The target is MazG nucleotide pyrophosphohydrolase from Lactobacillales.

Target sequence: MRKNEYLALVAMEECAEIQQALSKALRFGFDDHHPSRADETNEEQLLTEFYQLTAMIEEMQNRGIIAGFAQDKIEQVKQNKIEKVYKYMEYSKANGLIE

Starting minibinder sequence: MTPEERRRDREARRELRELLRRHQRNVDRYLAEIGALSDEQARRFMPRPLSEREAREAEAVRQRSREADERFLAEHRAIFSQIYGIFRRQ

Structure prediction before any mutation:
């Protein structure tokens, strides 16, 4: 087993935990918390897992496992995604799929 | 790498593939369970004032959702503990 596979598996673990935190936030609210994690809201869990994932991605970049993007590419990817999301929201409102 | 080390590596990779399939099943089951419970919640308890009986029934559905959350996390932790165990044995 290779060390680069280990880092990717840690990243995969974080992805699943991000997904659960979002599911709980959508069902119970971002400011909610469960008795077993009384000191952490769903928002706090989401942010913790997100930054743990970004740490693994950055470490994979630092070790040369993945090449990464230049900063302007990163901003372009983020801006393009945001634009697509709001464009779809406007389409969905116009067609009665959401408010 | 020796022949014995190659055999151990092939066995470890087989074990990992099985654990990754188990992980995918755990995620799929969880999303299906949460989806079904959310649909039930919406269908039975549409936005309106609820009677005491209806409020208790709605809370029971939410409790089943929390139990699904716990089952997912327990299995998730077991899977990844075993994944990391493969590396410790190497």
């Amino acid at each position: 087993m290779r060390k680069n596979e280990y880092l990717a598996l840690v990243a995969m673990e974080e992805c699943a935990e991000i997904q659960q935190a979002l599911s709980k936030a959508l069902r119970f609210g971002f400011d909610d918390h469960h008795p077993s994690r009384a000191d952490e809201t769903n928002e706090e869990q989401l942010l913790t897992e997100f930054y743990q994932l970004t740490a693994m991605i950055e470490e994979m970049q630092n070790r040369g496992i993945i090449a990464g993007f230049a900063q302007d590419k990163i901003e372009q990817v983020k801006q393009n995604k945001i634009e697509k999301v709001y464009k779809y929201m406007e389409y969905s409102k116009a067609n009665g799929l959401i408010e | 790498m020796t022949p014995e080390e190659r055999r151990r590596d092939r066995e470890a990779r087989r074990e990992l593939r099985e654990l990754l399939r188990r992980h995918q099943r755990n995620v799929d089951r969880y999303l299906a369970e949460i989806g079904a419970l959310s649909d039930e919640q919406a269908r039975r308890f549409m936005p309106r004032p609820l009677s005491e009986r209806e409020a208790r029934e709605a809370e029971a559905v939410r409790q089943r959702s929390r139990e699904a959350d716990e089952r997912f996390l327990a299995e998730h932790r077991a899977i990844f503990s075993q994944i990391y165990g493969i590396f410790r044995r190497q």

All structures and binding outcomes described here are computational predictions, and none has been measured.

## I34V

Swapping I34V in the binder's first helix is predicted to improve binding. Both side chains rest against target R27, so valine keeps the contact with one carbon fewer. Meanwhile, binder E70 gains a contact with target H34. The smaller residue may let the helices settle a little differently against the target. This mutant becomes the baseline.

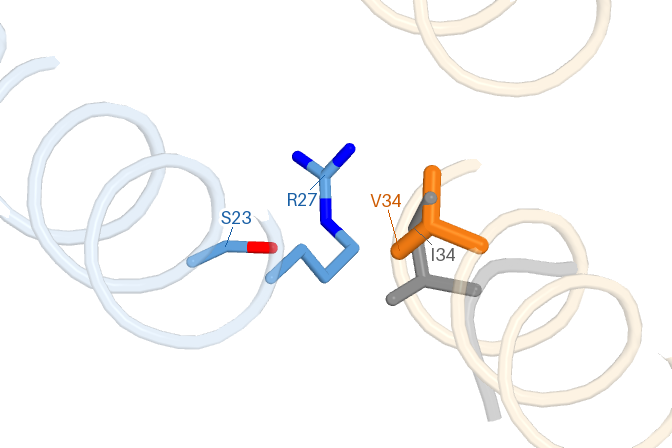
I34V beside target S23 and R27, with the old side chain in gray, the new one in orange and target residues in blue. These views use one predicted model apiece and draw its polar contacts as dashes; a bond that most other predictions lack is treated as absent in the text.

## L31F

With L31F, one turn back along the same helix, the modelled interface improves. Leucine only grazes target Q19, whereas phenylalanine lies against both Q19 and S23. The broad ring probably covers a stretch of target helix that leucine struggles to reach, and even polar residues offer surface to pack against. F31 joins the baseline.

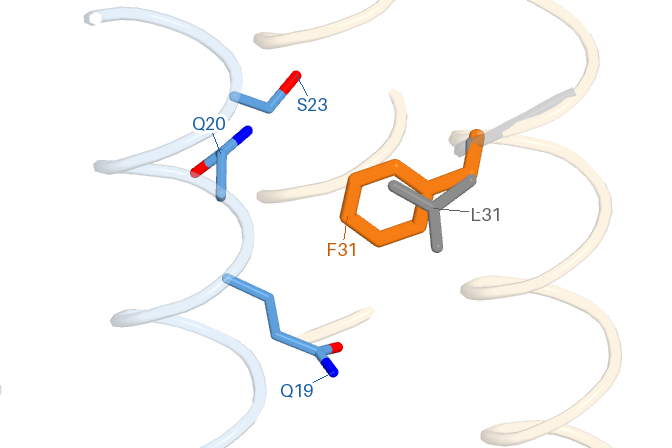
L31F with target Q19, Q20 and S23.

## F87W

The F87W mutant, altered near the end of the second helix, is expected to be a weaker binder. Phenylalanine nestles among target M1, E5, Y6 and L9. Tryptophan keeps M1 and Y6 but trades the others for R2 and K3, and binder D9 and L16 both lose contact with target M1. The double ring seems too bulky to sit here without disturbing its neighbours. F87 stays.

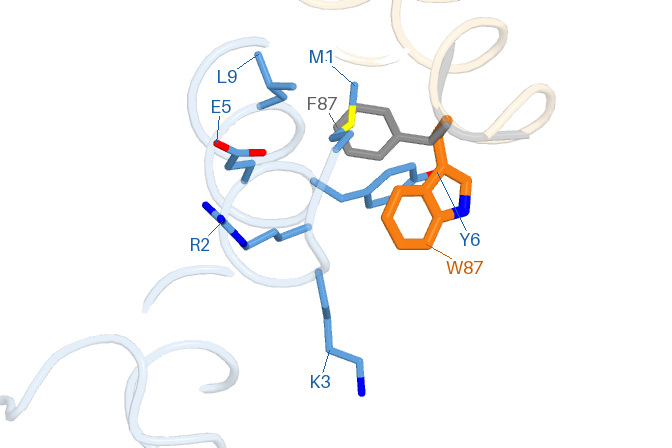
F87W among target M1, R2, K3, E5, Y6 and L9.

## Q90V

At the binder's last residue, Q90V leaves predicted binding about the same. Glutamine touches target M1, while valine finds no lasting partner. That suggests this contact from the tail contributes little, and the baseline keeps Q90.

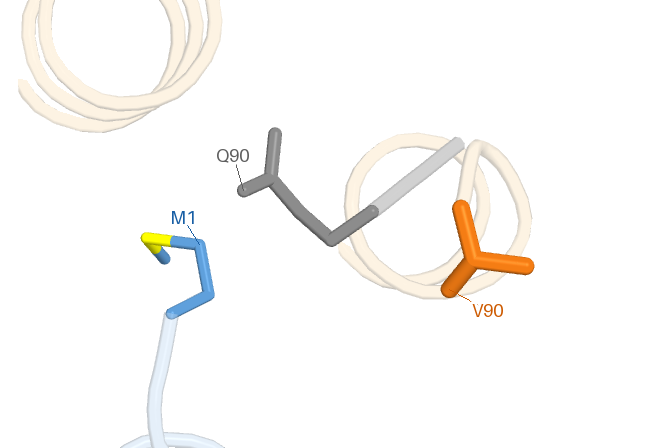
Q90V and target M1.

## F87Y

Back at position 87, F87Y makes no real difference to predicted binding. Tyrosine adds a hydroxyl to the same ring and keeps target M1, Y6 and L9, giving up E5. Since tryptophan also loses E5, the more telling distinction may be that the single rings stay against hydrophobic L9 and leave neighbouring contacts intact. The swap is not carried forward.

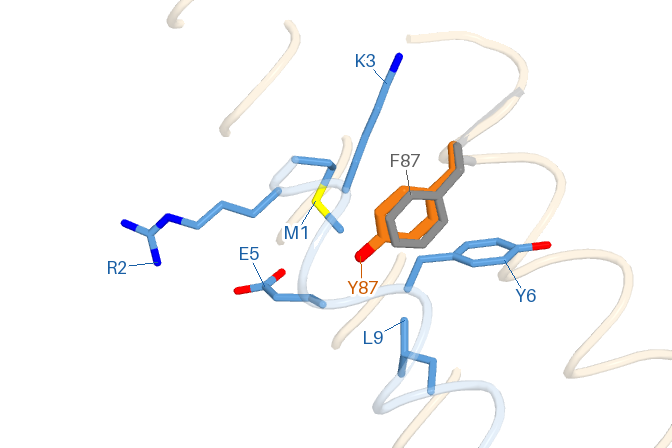
F87Y among target M1, R2, K3, E5, Y6 and L9.

## E70Y and I86S

Two swaps in the second helix, E70Y and I86S, are together predicted to impair binding severely. In the baseline, E70 hydrogen-bonds to target H34 and I86 leans on target M1. The mutant cannot be placed reliably on the target, so its contacts are unknown. Either a bulky ring at 70 or lost hydrophobic surface at 86 could be responsible, and both swaps are dropped.

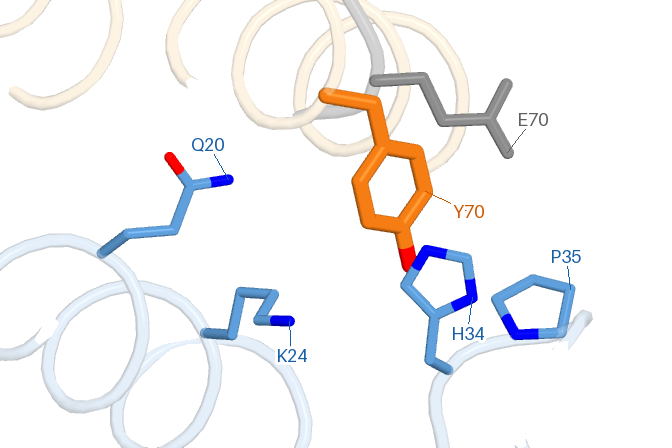
E70Y with target Q20, K24, H34 and P35.

## V27L and L73S

A mutant pairing V27L in the first helix with L73S in the second is predicted to bind better. Binder V27 brushes target Q19, and leucine adds an equally light touch on A16. At 73, a leucine that scarcely reaches target Q20 gives way to a serine that hydrogen-bonds to it. A small hydroxyl is a natural partner for glutamine and could explain the gain, though neither swap is tested alone. Both enter the baseline.

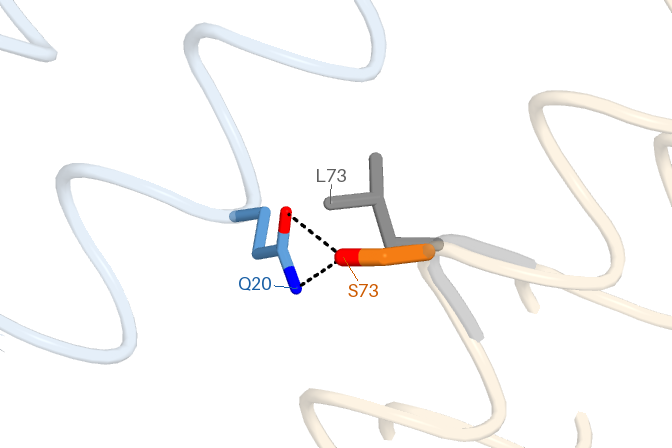
L73S beside target Q20.

## S65T

The modelled interface deteriorates sharply with S65T, in the second helix. Serine forms a hydrogen bond with target R27, whereas threonine presses against R27 and F28 without that bond. Threonine still has a hydroxyl, but its extra methyl may crowd the site and turn that group away from the arginine. The baseline keeps serine.

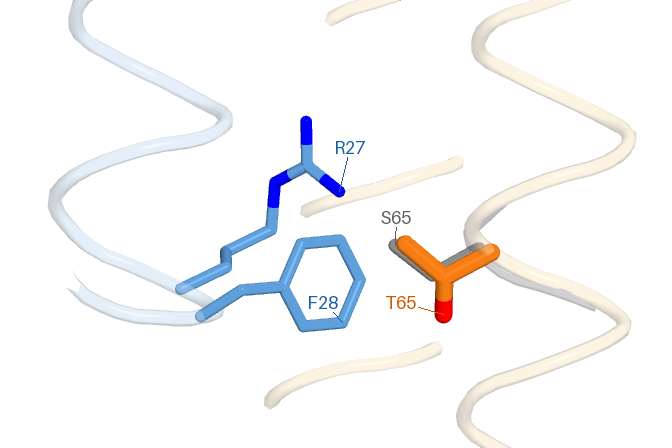
S65T with target R27 and F28.

## S38E

S38E, in the first helix, is predicted to bind about as well as the baseline. The longer glutamate turns a glancing contact with target R27 into closer packing. Despite the opposite charges, no salt bridge appears, which may be why the extra reach brings no benefit. S38 remains.

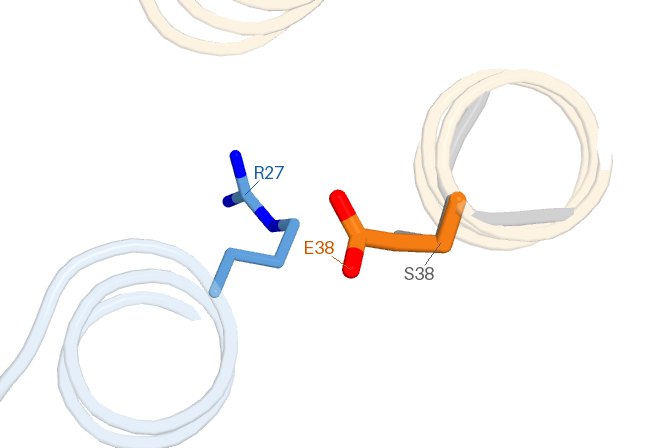
S38E next to target R27.

## D69Q and F72Q

Combining D69Q and F72Q in the second helix is expected to give a much weaker binder. D69 normally forms a salt bridge with target R27, sits against K24 and makes a backbone hydrogen bond with Q20, while the F72 ring also rests on target Q20. No dependable bound arrangement emerges for the mutant. Glutamine offers neither the negative charge nor the aromatic face, so either loss could matter. Neither swap is kept.

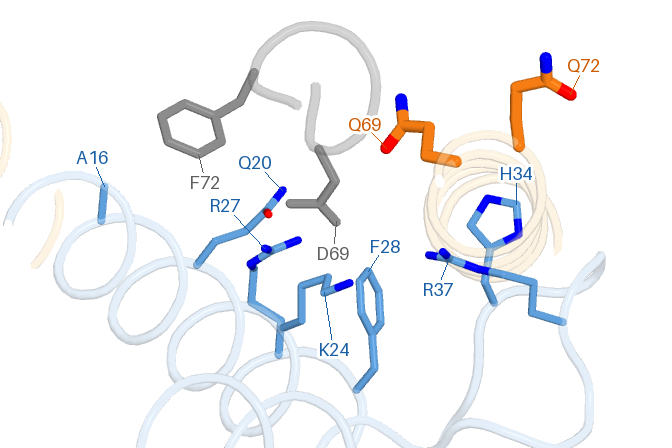
D69Q and F72Q laid onto the earlier design's pose, with target A16, Q20, K24, R27, F28, H34 and R37.

## V34W and H76N

V34W in the first helix, together with H76N in the second, is predicted to bind far worse. Tryptophan actually adds contacts, reaching target S23 as well as R27 and making a backbone hydrogen bond with the latter. Asparagine, however, only skims target E13, A16 and E17, where histidine lies against both glutamates and hydrogen-bonds to E17.

Elsewhere, binder R62 gains a salt bridge to target D32, and binder S65 replaces R66 against target F28. Losing the histidine is a plausible cause, but so is a rearrangement forced by the large tryptophan. The baseline is unchanged.

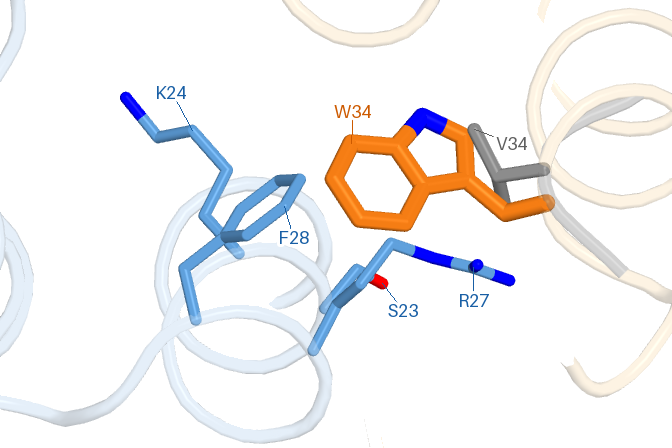
V34W with target S23, K24, R27 and F28.

## D9F

Early in the first helix, D9F is predicted to impair binding greatly. Aspartate accepts a hydrogen bond from the backbone of target M1, something a phenylalanine side chain cannot do. The mutant has no trustworthy position on the target, so the cause can only be inferred: the lost polar contact, the added bulk or both. D9 stays.

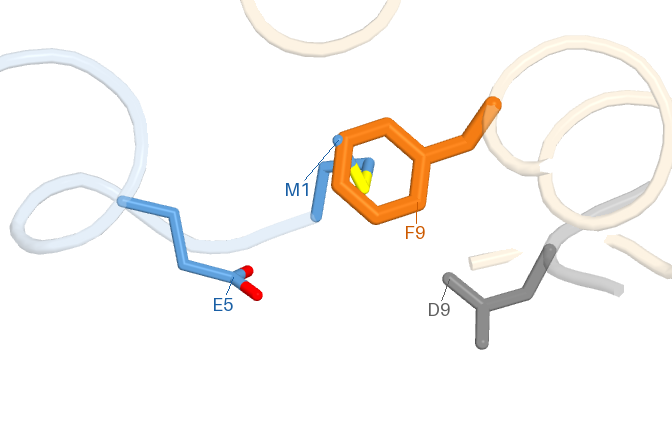
D9F laid onto the earlier design's pose, near target M1 and E5.

## E70Q

Predicted binding holds steady with E70Q in the second helix. The hydrogen bond to target H34 fades to a marginal contact, so neither that bond nor the negative charge appears essential. The baseline retains E70.

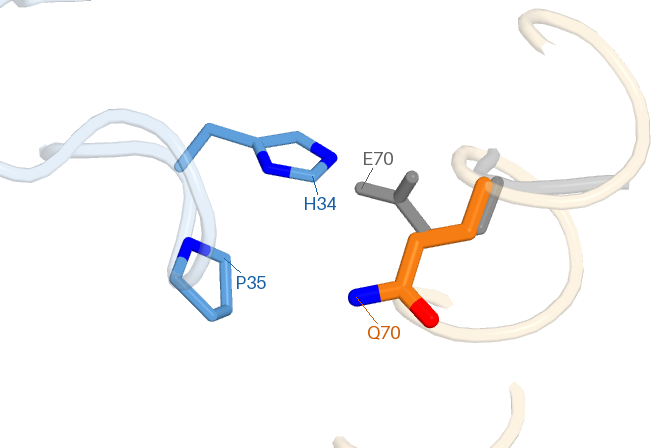
E70Q beside target H34 and P35.

## L20D and F80Y

With L20D in the first helix and F80Y in the second, the modelled interface deteriorates badly. Binder L20 and F80 both rest on target M12, and F80 also meets E13. In the mutant, the binder shifts and neither position holds a stable target contact. Burying a charged aspartate against methionine would be costly, and tyrosine's hydroxyl may also be unwelcome, but their effects cannot be separated. Both are discarded.

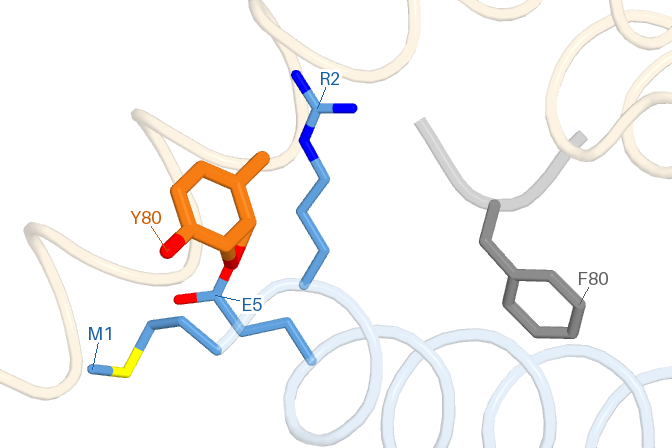
F80Y with the old binder laid onto the new pose, showing target M1, R2 and E5.

## D69L

On its own, D69L in the second helix is expected to make a far weaker binder. Leucine is branched like aspartate but uncharged, so it cannot replace the salt bridge to target R27, and the prediction yields no reliable complex. A need for negative charge beside target K24 and R27 would fit both this mutant and the earlier one containing D69Q. Aspartate stays.

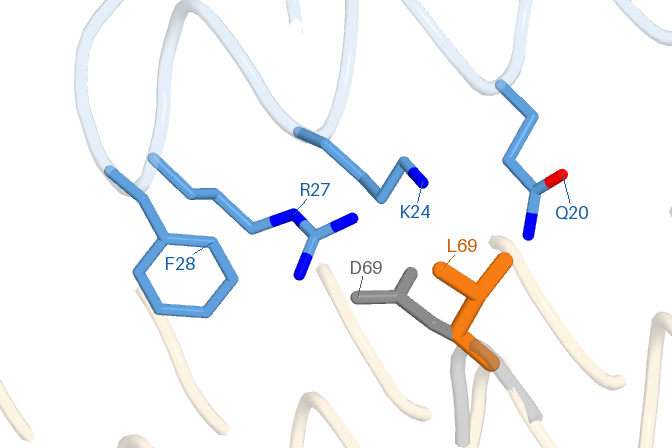
D69L laid onto the earlier design's pose, with target Q20, K24, R27 and F28.

## E70R and H76Y

The second-helix pair E70R and H76Y is predicted to bind much worse. Arginine still touches target H34, but without glutamate's hydrogen bond. Tyrosine lies against target A16 and E17 and hydrogen-bonds to Q20, giving up histidine's contact with E13 and its bond to E17. Binder Y30 also loses its packing against target Q20 and gains a hydrogen bond to S23.

Because E70Q is tolerated, suspicion falls on position 76, although reversing the charge at 70 is a bigger change than removing it. Neither swap is adopted.

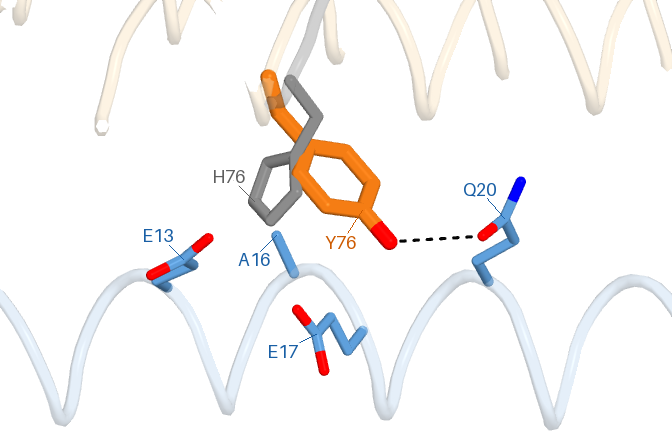
H76Y among target E13, A16, E17 and Q20.

## The resulting design

The best design in the series carries V27L, L31F, I34V and L73S. It is predicted to bind far better than the start, and its interface is modelled with confidence.

Final sequence: MTPEERRRDREARRELRELLRRHQRNLDRYFAEVGALSDEQARRFMPRPLSEREAREAEAVRQRSREADERFSAEHRAIFSQIYGIFRRQ

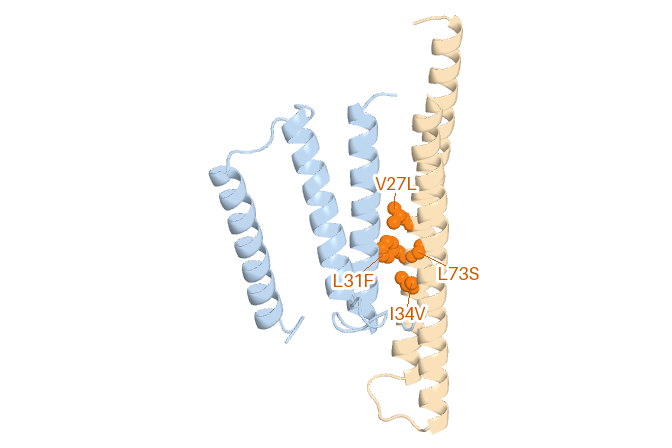
The whole final complex, with the target in pale blue, the binder in pale orange and side chains that differ from the start as orange spheres.

## What this target wants

Around target R27, the predictions favor compact, closely fitted binder side chains: aspartate at 69 for the salt bridge, serine at 65 for a hydrogen bond, and valine over isoleucine at 34. Beside target Q19 and Q20, they favor phenylalanine at 31 and the pairing of leucine at 27 with serine at 73.

Toward the target's N-terminus, they favor aspartate at 9 against the backbone of M1 and a single aromatic ring at 87 against Y6 and L9. Hydrophobic L20 and F80 on target M12, H76 beside target E13 and E17, and F72 on target Q20 also look worth preserving, though that evidence comes only from paired swaps.

Binder positions 38, 70 and 90 tolerate glutamate, glutamine and valine respectively, with no predicted gain. The predictions argue against hydrophobic replacements for the aspartates at 9 and 69, tryptophan at 87, and even one extra methyl at 65.